Side-chain changes in a nanobody modelled against a RelE/ParE family toxin

The target is a bacterial toxin of the RelE/ParE family, from a type II toxin-antitoxin system.

Target sequence: MREDEKELEWLGNTLKFWQSVPSHARGEGGYQLQRVQLGFDPKNWKPMPQIGLGVAEIRIWDESKRTFRIIYTARFANKIYVLHAFEKKSQSTPKQDIDLAKKRFRELEGLNK

Starting nanobody, numbered sequentially along the chain: QVQLVESGGGVVQAGGSLRLSCAASGSSVRILLMAWYRQAPGNVRRLVAAIGVSRGRTNYEDSVRGRFTISRDNAENTVSLQMNSLKPEDTAIYYCNVLFRGEGSEDGYESWGQGTQVTVSS

Here is the predicted structure of the unmutated complex.
């Protein structure tokens, strides 16, 4: 059983985006990722099978009702990978955000064979 | 099967300090992450600070960073929140939260305290 936090890796420029979000969302997202690093589910998540097996989305709100998404996978034994993060400005998730996460997930699968 | 007892809340003038404490008790459990949340009237419960048990990694909401310090005592399973330079917007009910596992189990559990009121007056 894991007692230490698994290492977290942010793909592409995802960390730079995440550092720019409002402070409440940044703090809450950091805490939810810390839970994932310890092998727990985050509080508000859903599976994202259209991106890949073992891929999930964390839903984060700030105080101004803006919403943010963190797409991650804990499928690989060595690290938690954050595939993409974005602000959800509409009811539907933009296709380009889904496609970017898919591309990054496929690259990870190729590297971890 | 973790029981949490919070203490240290109260009324304080802006600019003042308070120290919250939360004692966790339970047999045959391994506590992994301890946190403080707060809930202001009309709002949802939101993270203030968290500390990992194994390596002591901390996570803070940005509005409290530099003013609040989370710490824990492994020997007594106690988490504390030192709150300095308090502002009226820090007024809330503060809740202790732990993530833990049973001995020899990979099942994860979460427990919450009853809450302690912090009121910061101008």
């Amino acid at each position: 059983m894991r007692e230490d936090e698994k290492e977290l890796e942010w793909l592409g420029n995802t960390l730079k985006f995440w550092q720019s979000v409002p402070s409440h969302a940044r703090g809450e997202g950091g805490y939810q990722l810390q839970r994932v690093q310890l092998g727990f589910d985050p509080k508000n998540w859903k599976p994202m099978p259209q991106i890949g097996l073992g891929v999930a989305e964390i839903r984060i709100w700030d105080e101004s009702k803006r919403t943010f998404r963190i797409i991650y996978t804990a499928r690989f034994a060595n690290k938690i990978y954050v595939l993409h993060a974005f602000e959800k400005k509409s009811q539907s998730t933009p296709k380009q955000d889904i496609d970017l996460a898919k591309k990054r997930f496929r690259e990870l699968e190729g590297l971890n064979k | 099967q973790v029981q949490l007892v919070e203490s240290g809340g109260g009324v304080v003038q802006a600019g003042g300090s308070l120290r919250l404490s939360c004692a966790a008790s339970g047999s045959s459990v391994r506590i992994l992450l301890m946190a403080w949340y707060r809930q202001a009237p009309g709002n949802v419960r939101r993270l203030v600070a968290a500390i990992g048990v194994s390596r002591g990694r901390t996570n803070y909401e940005d509005s409290v960073r530099g003013r609040f310090t989370i710490s824990r005592d492994n020997a007594e399973n106690t988490v504390s929140l030192q709150m300095n330079s308090l502002k009226p917007e820090d007024t809330a009910i503060y809740y202790c939260n732990v993530l833990f596992r049973g001995e020899g189990s990979e099942d994860g559990y979460e427990s919450w305290g009853q809450g302690t009121q912090v009121t910061v007056s101008s």

All structures here are predicted, and the binding outcomes are computed from them rather than measured.

1. The first variant changes the binder's leucine 33 to phenylalanine and glutamate 110 to tryptophan. Leu33, in CDR1, packs against the target's helix at Tyr31, Gln34 and Leu38, while Glu110, in CDR3, forms salt bridges with its Arg35 and Lys43. The pair is expected to weaken binding greatly, and the starting design remains the running best. No reliable complex emerges, so crowding at the helix and loss of the charge pairing are both possible causes.

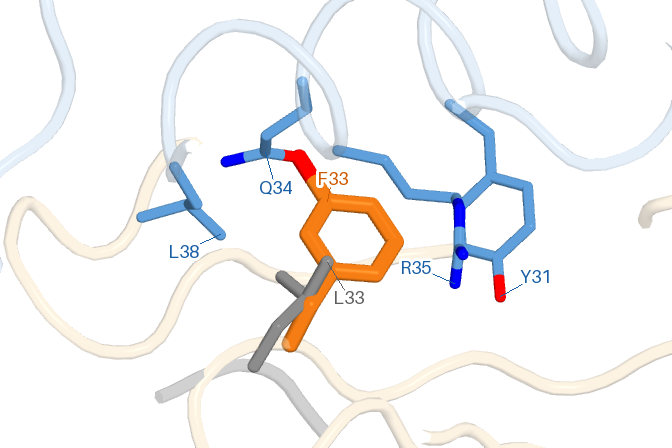
Leucine 33 to phenylalanine beside the target's Tyr31, Gln34, Arg35 and Leu38, with the old side chain gray, the new one orange and target residues blue. Each close-up shows one of several predicted models, with close polar atoms joined by dashes; the discussion ignores those that don't recur across predictions.

2. Isoleucine 51 to glutamine, in CDR2, accompanies serine 105 to leucine, in CDR3. Ile51 has no consistent target contact, and Ser105 only grazes the target's Met1. When these changes are introduced, predicted binding improves, and both enter the running best. Gln51 merely brushes the target's Gln34, and Leu105 makes no lasting contact. The binder's Leu33, Leu47 and Arg55 gain packing on the target's Arg35, Gly27 and Glu5 respectively, although its Arg57 loses a salt bridge to Glu5. The benefit may be indirect, through a resettling of the loops.

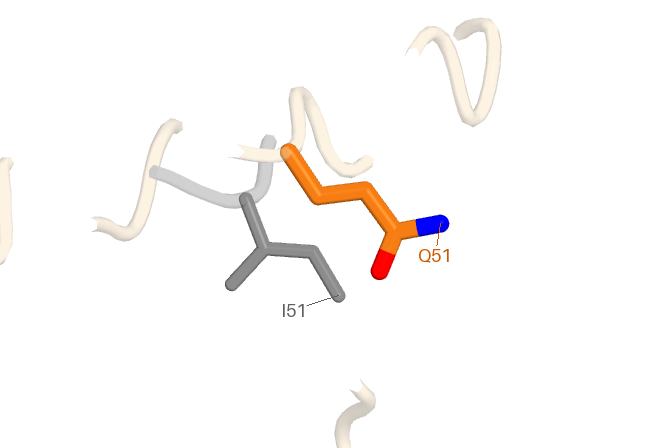
Isoleucine 51 to glutamine, with no target residue near enough to draw.

3. Two CDR3 changes follow, asparagine 97 to aspartate and glycine 108 to arginine. Asn97 hydrogen-bonds to the target's Tyr31, and Gly108 lightly touches its Phe40. Against the target, the pair makes for an essentially unchanged binder in the model and is not kept. Asp97 preserves the hydrogen bond and adds salt bridges to the target's Arg35 and Lys43, while Arg108 reaches its Phe40 and Leu38 backbone. The cost of stripping water from the new charges may offset these gains.

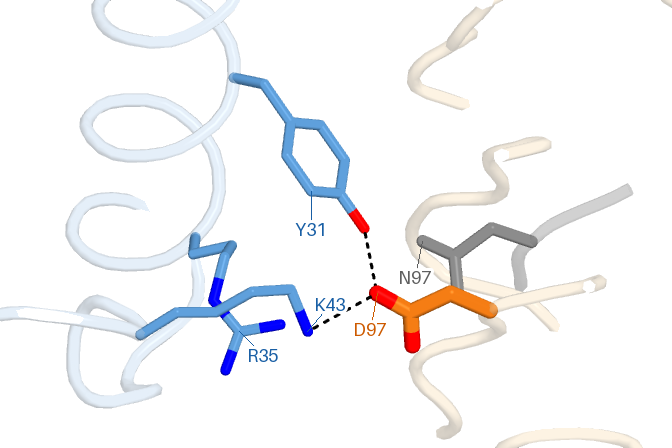
Asparagine 97 to aspartate, with the target's Tyr31, Arg35 and Lys43.

4. This variant combines serine 54 to arginine with asparagine 97 to leucine. Ser54, in CDR2, skims the target's acidic Glu3, Asp4 and Glu5, and Asn97 bonds to its Tyr31. Per the model, binding falls below the running best. Arg54 gains a salt bridge to the target's Glu3, but Leu97 cannot hydrogen-bond, and the binder's Ala35 also loses its packing on Tyr31. Since aspartate kept the bond without apparent penalty, position 97 may need a polar side chain, though Arg54 could share responsibility.

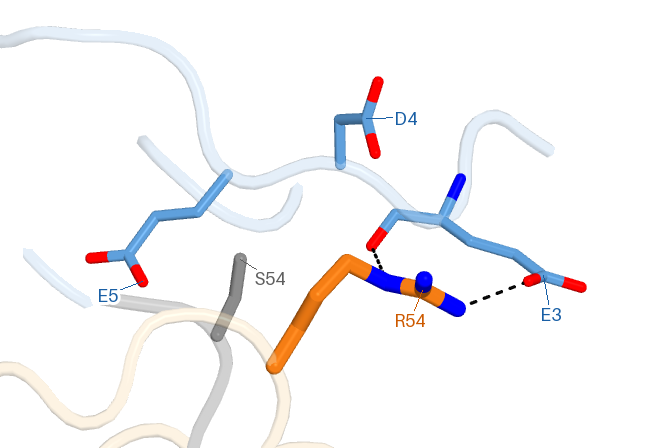
Serine 54 to arginine, with the target's Glu3, Asp4 and Glu5.

5. Arginine 57 to asparagine is paired with glutamate 110 to glutamine. Arg57, in CDR2, has marginal contact with the target's Gln34, and Glu110 pairs with its Arg35 and Lys43. Put simply, the variant is predicted to hold the target far less tightly and is dropped. Asn57 makes a backbone hydrogen bond with Gln34, and Gln110 bonds to the target's Tyr31 and Arg35, but both salt bridges vanish. Glutamine keeps glutamate's shape without its charge, so the missing charge is the likelier cause.

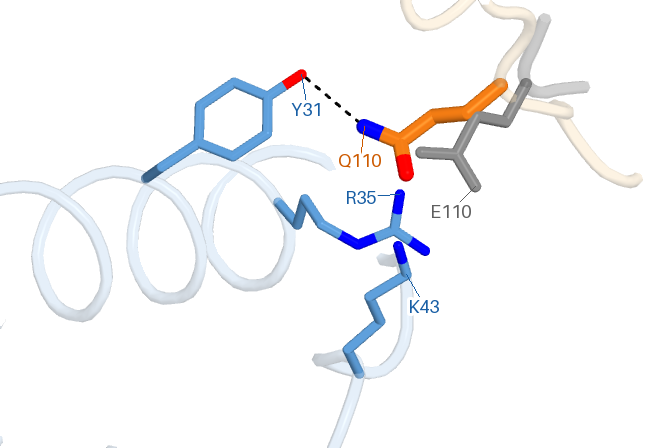
Glutamate 110 to glutamine, with the target's Tyr31, Arg35 and Lys43.

6. The changes here are arginine 30 to asparagine and leucine 99 to tyrosine. Arg30, in CDR1, forms a salt bridge with the target's Glu3, and Leu99, in CDR3, rests on its Arg35 and Phe40. The expectation is weaker binding, so the running best stands. Tyr99 adds packing on the target's Tyr31 and a hydrogen bond to Arg35, whereas Asn30 loses touch with the target. The lost ion pair may outweigh the additions, or the ring may fit poorly.

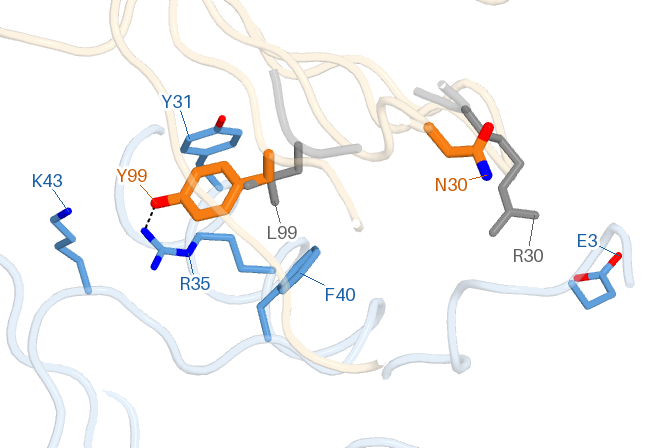
Leucine 99 to tyrosine and arginine 30 to asparagine, with the target's Glu3, Tyr31, Arg35, Phe40 and Lys43.

7. In CDR1, leucine 32 to phenylalanine joins leucine 33 to tyrosine. Leu32 lies against the target's Leu38 and Phe40, and Leu33 against its Tyr31, Gln34, Arg35 and Leu38. When both are introduced into the running best, computed binding is greatly weakened, and neither is kept. The binder has no dependable placement, plausibly because two rigid rings cannot fit where the leucines do.

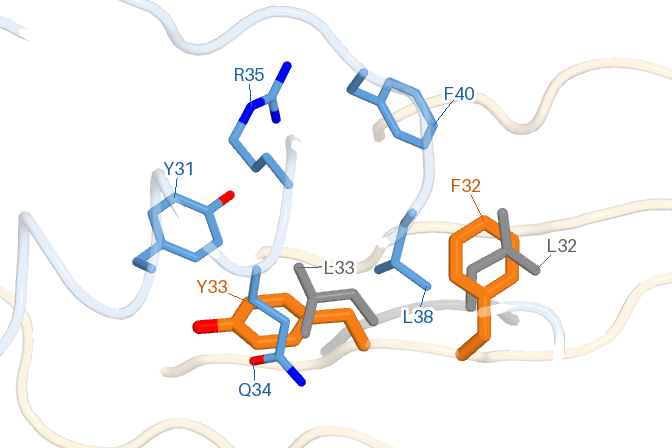
Leucine 33 to tyrosine and leucine 32 to phenylalanine, with the target's Tyr31, Gln34, Arg35, Leu38 and Phe40.

8. The same residues, packed on the target's helix and Phe40, undergo the changes leucine 32 to tryptophan and leucine 33 to phenylalanine. They make for a much worse predicted binder and are discarded. Again no trustworthy complex forms. Phenylalanine lacks tyrosine's hydroxyl, so bulk seems a better common explanation than polarity.

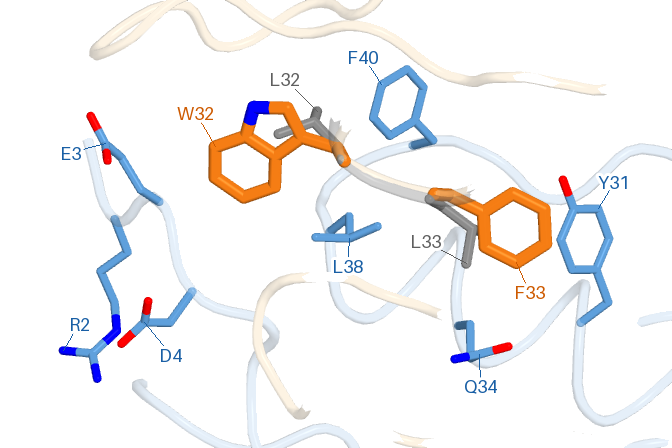
Leucine 33 to phenylalanine and leucine 32 to tryptophan, laid onto the earlier design's pose, with the target's Arg2, Glu3, Asp4, Tyr31, Gln34, Leu38 and Phe40.

9. Phenylalanine 100 to methionine and glutamate 106 to glycine alter two CDR3 residues without persistent target contacts. Per the model, binding moves neither up nor down appreciably, and the running best is retained. Neither replacement engages the target, which probably explains the tolerance, although the binder's Ser54 gains packing on the target's Arg2.

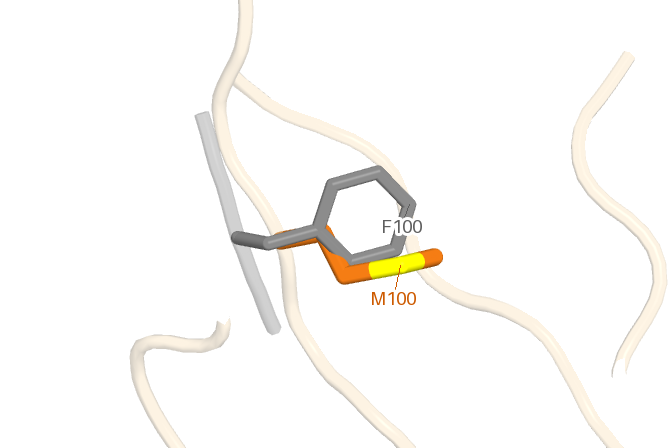
Phenylalanine 100 to methionine, with no target residue within drawing range.

10. Alanine 50 to aspartate and arginine 57 to phenylalanine both fall in CDR2. Ala50 packs on the target's Tyr31, and Arg57 grazes its Gln34. In short, the modelled binder sticks less tightly, and the changes are set aside. Both replacements keep those contacts, but the binder's Asn59 loses its hydrogen bond to the target's Gly27 backbone. A carboxylate pressed against an aromatic ring is a plausible cost, though Phe57 may contribute.

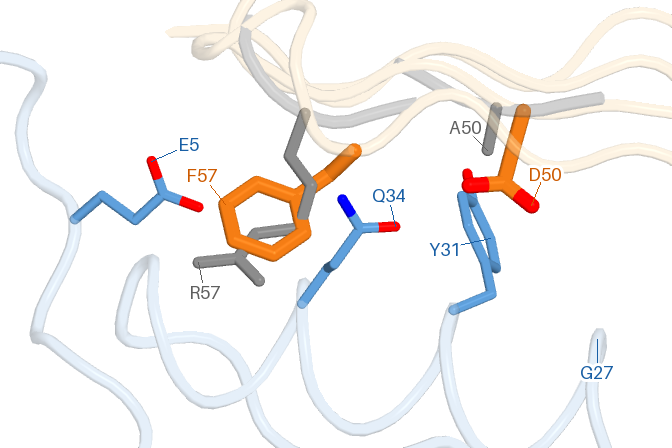
Alanine 50 to aspartate and arginine 57 to phenylalanine, with the target's Glu5, Gly27, Tyr31 and Gln34.

11. This variant carries arginine 101 to tyrosine and glycine 108 to serine. In CDR3, Arg101 just reaches the target's Leu38, and Gly108 its Phe40. The pair is expected to weaken binding and is not adopted. Tyr101 brushes the target's Arg2 and Ser108 packs on Phe40, while the binder's framework Arg46 loses a hydrogen bond to the target's His24. The local contacts do not explain the decline.

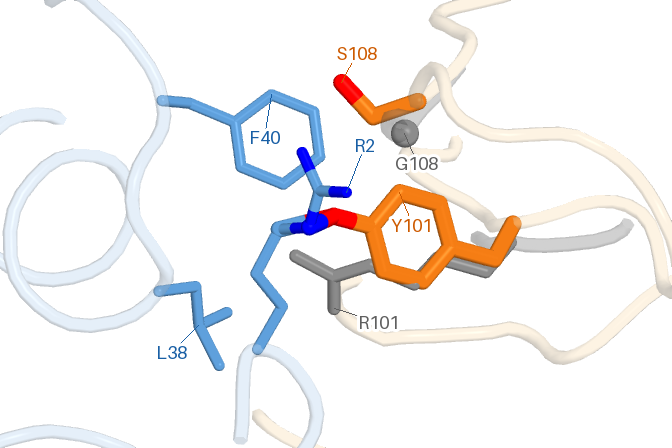
Arginine 101 to tyrosine and glycine 108 to serine, with the target's Arg2, Leu38 and Phe40.

12. Leucine 33 to tyrosine is combined with glycine 108 to serine. Leu33 sits against the target's helix, and Gly108 at the edge of its Phe40. With these introduced, predicted binding is severely weakened, leaving the running best in place. No credible arrangement of the two proteins results. Ser108 allowed a complex in the preceding variant, so suspicion falls on the ring at position 33.

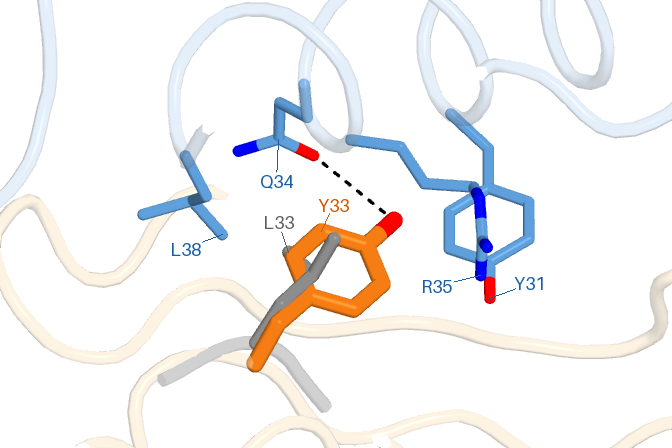
Leucine 33 to tyrosine, with the target's Tyr31, Gln34, Arg35 and Leu38.

13. Leucine 32 to tyrosine comes with glycine 52 to valine. Leu32 covers the target's Leu38 and Phe40, while Gly52, in CDR2, lightly contacts its Glu5 and Gln34. Against the target, this makes for a poorer computed binder, which is not carried forward. Tyr32 retains only Phe40, and Val52 packs on Glu5, Gln34 and Leu38. The binder's Leu33 loses the target's Gln34 and Arg35, suggesting that the added bulk displaces it.

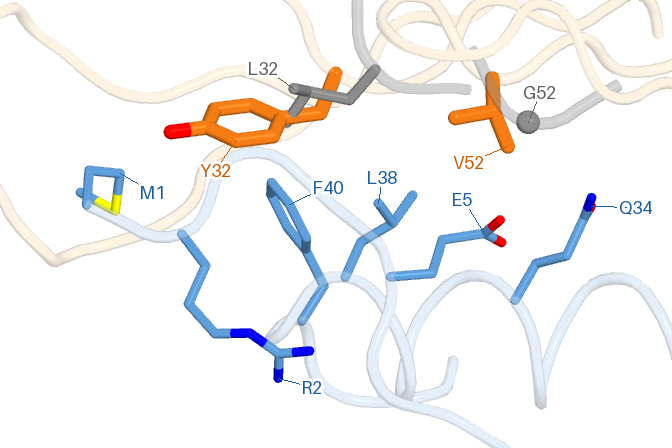
Leucine 32 to tyrosine and glycine 52 to valine, with the target's Met1, Arg2, Glu5, Gln34, Leu38 and Phe40.

14. Serine 28 to threonine and leucine 33 to valine both lie in CDR1. Ser28 has no regular target contact, whereas Leu33 spans the target's helix from Tyr31 to Leu38. Modelled binding drops sharply, and the running best holds. Thr28 stays clear of the target, and Val33 reaches only Tyr31. Valine appears too short where the aromatic residues appear too large, implying a close fit for leucine.

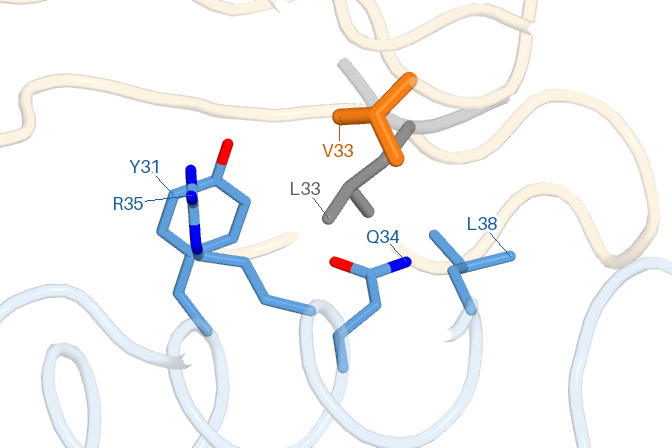
Leucine 33 to valine, with the target's Tyr31, Gln34, Arg35 and Leu38.

15. Glycine 108 to tyrosine and tyrosine 109 to phenylalanine alter CDR3 neighbours that each skim the target's Phe40. Put simply, the binder is predicted to grip more tightly, and this variant becomes the running best. Tyr108 packs on the target's Met1, Arg2 and Phe40, while Phe109 has no sustained contact. The binder's Ser54 gains a hydrogen bond to the target's Glu5 backbone, although its Leu32 leaves the target's Leu38 and Phe40. A broad ring spanning two target loops probably provides the gain, but Phe109 may help shape CDR3.

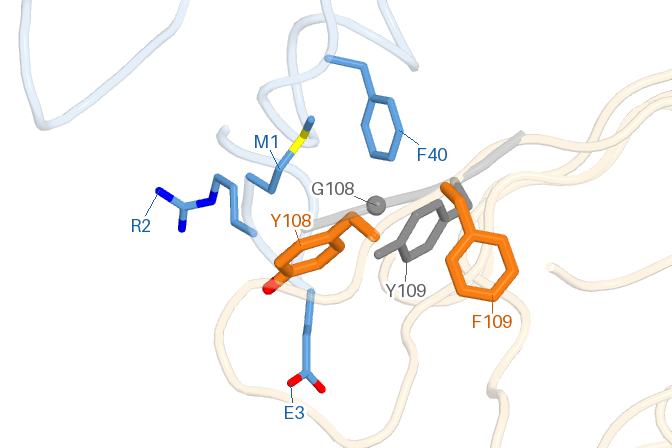
Glycine 108 to tyrosine and tyrosine 109 to phenylalanine, with the target's Met1, Arg2, Glu3 and Phe40.

16. Leucine 33 to phenylalanine is joined by arginine 55 to glutamate. Leu33 packs on the target's helix, while Arg55, in CDR2, bonds to its Glu5 backbone and lies along Glu5 and Glu7. Binding is expected to weaken greatly, so neither change is kept. The complex cannot be placed reliably, as with every ring at position 33. Repulsion between Glu55 and the acidic loop may add to the loss.

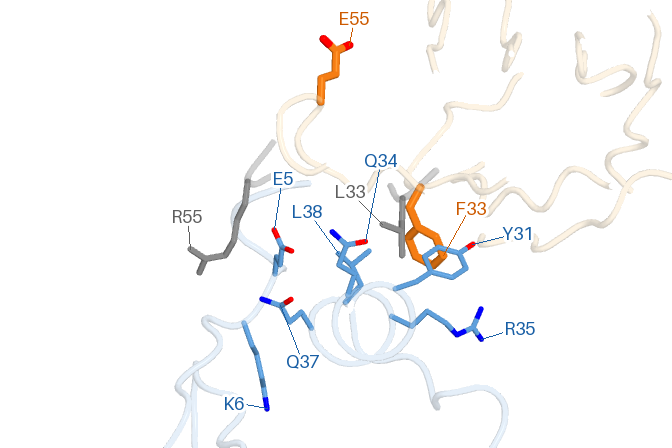
Leucine 33 to phenylalanine and arginine 55 to glutamate, with the target's Glu5, Lys6, Tyr31, Gln34, Arg35, Gln37 and Leu38.

17. The changes are arginine 55 to histidine and tyrosine 108 to valine. Arg55 engages the target's Glu5 and Glu7, and Tyr108 its Met1, Arg2 and Phe40. When they enter the running best, computed binding is much reduced, and both are rejected. His55 scarcely reaches Glu5, Val108 keeps only Phe40, and the binder's Ser54 loses its hold on the target's Asp4 and Glu5. The shorter side chains seem to release the N-terminal loop from two sides.

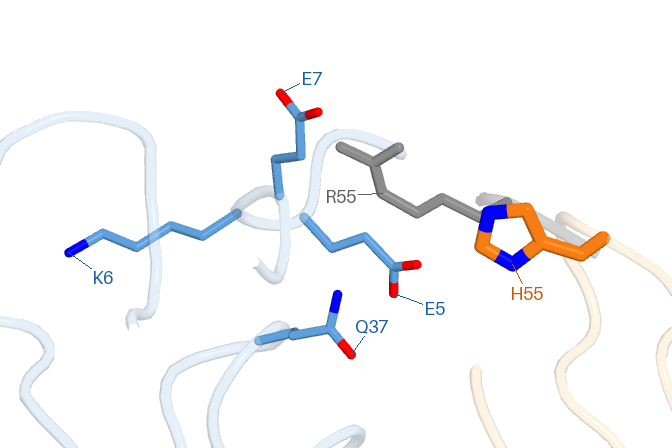
Arginine 55 to histidine, with the target's Glu5, Lys6, Glu7 and Gln37.

18. Leucine 32 to isoleucine accompanies alanine 50 to tryptophan. Leu32 now rests on the target's Glu3, and Ala50 on its Tyr31. The pair makes for a worse predicted binder and is not retained. Ile32 shifts to the target's Leu38, while Trp50 packs on its Gly30, Tyr31 and Gln34 and bonds to the Gly27 backbone. The binder's Ser54 and Arg55 both lose hydrogen bonds to the target's Glu5 backbone, so the large ring may lever CDR2 away.

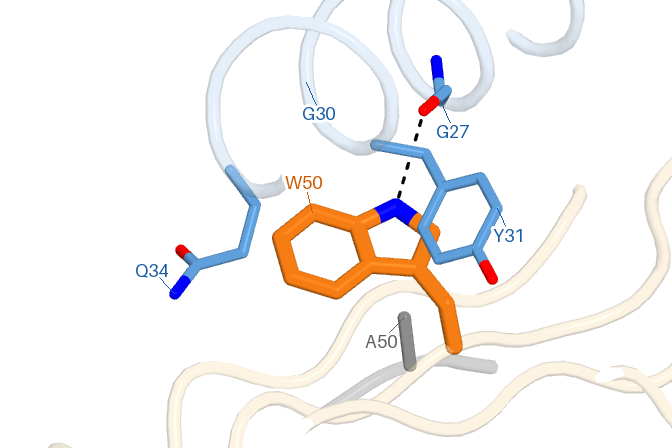
Alanine 50 to tryptophan, with the target's Gly27, Gly30, Tyr31 and Gln34.

The best design overall is variant 15, which carries isoleucine 51 to glutamine, serine 105 to leucine, glycine 108 to tyrosine and tyrosine 109 to phenylalanine. It is predicted to bind far better than the start, with a confidently modelled interface.

Final sequence: QVQLVESGGGVVQAGGSLRLSCAASGSSVRILLMAWYRQAPGNVRRLVAAQGVSRGRTNYEDSVRGRFTISRDNAENTVSLQMNSLKPEDTAIYYCNVLFRGEGLEDYFESWGQGTQVTVSS

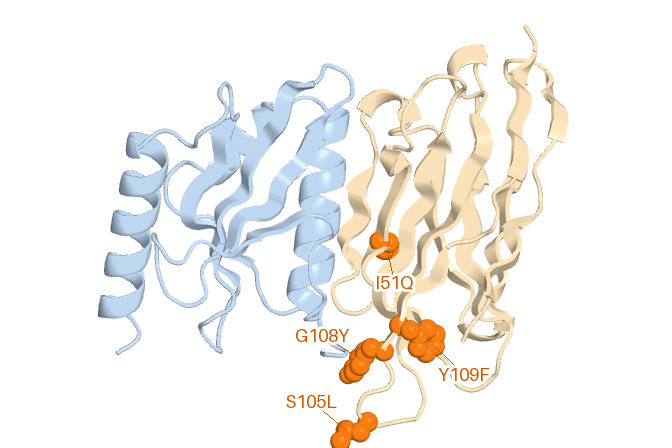
The whole final complex, with the target pale blue, the binder pale orange and side chains differing from the start as orange spheres.

Because changes come in pairs, preferences at single positions remain inferences. On the target's helix, the predictions favor leucine at binder position 33, a small nonpolar residue at 50 and a hydrogen-bonding residue at 97, all meeting the target's Tyr31. The binder's Ala35, Tyr37 and Leu47 complete that packing. The target's basic Arg35 and Lys43 suit a glutamate at binder position 110. Its acidic N-terminal loop suits arginines at 30 and 55, and its Met1, Arg2 and Phe40 suit a broad tyrosine ring at 108.

The predictions disfavor rings or a shorter side chain at binder position 33, charge or bulk at 50, and loss of the charges at 30, 55 and 110, and no replacement of Leu32 appears in an improved variant. Extra contacts offer little predicted benefit when they come at the expense of the existing fit.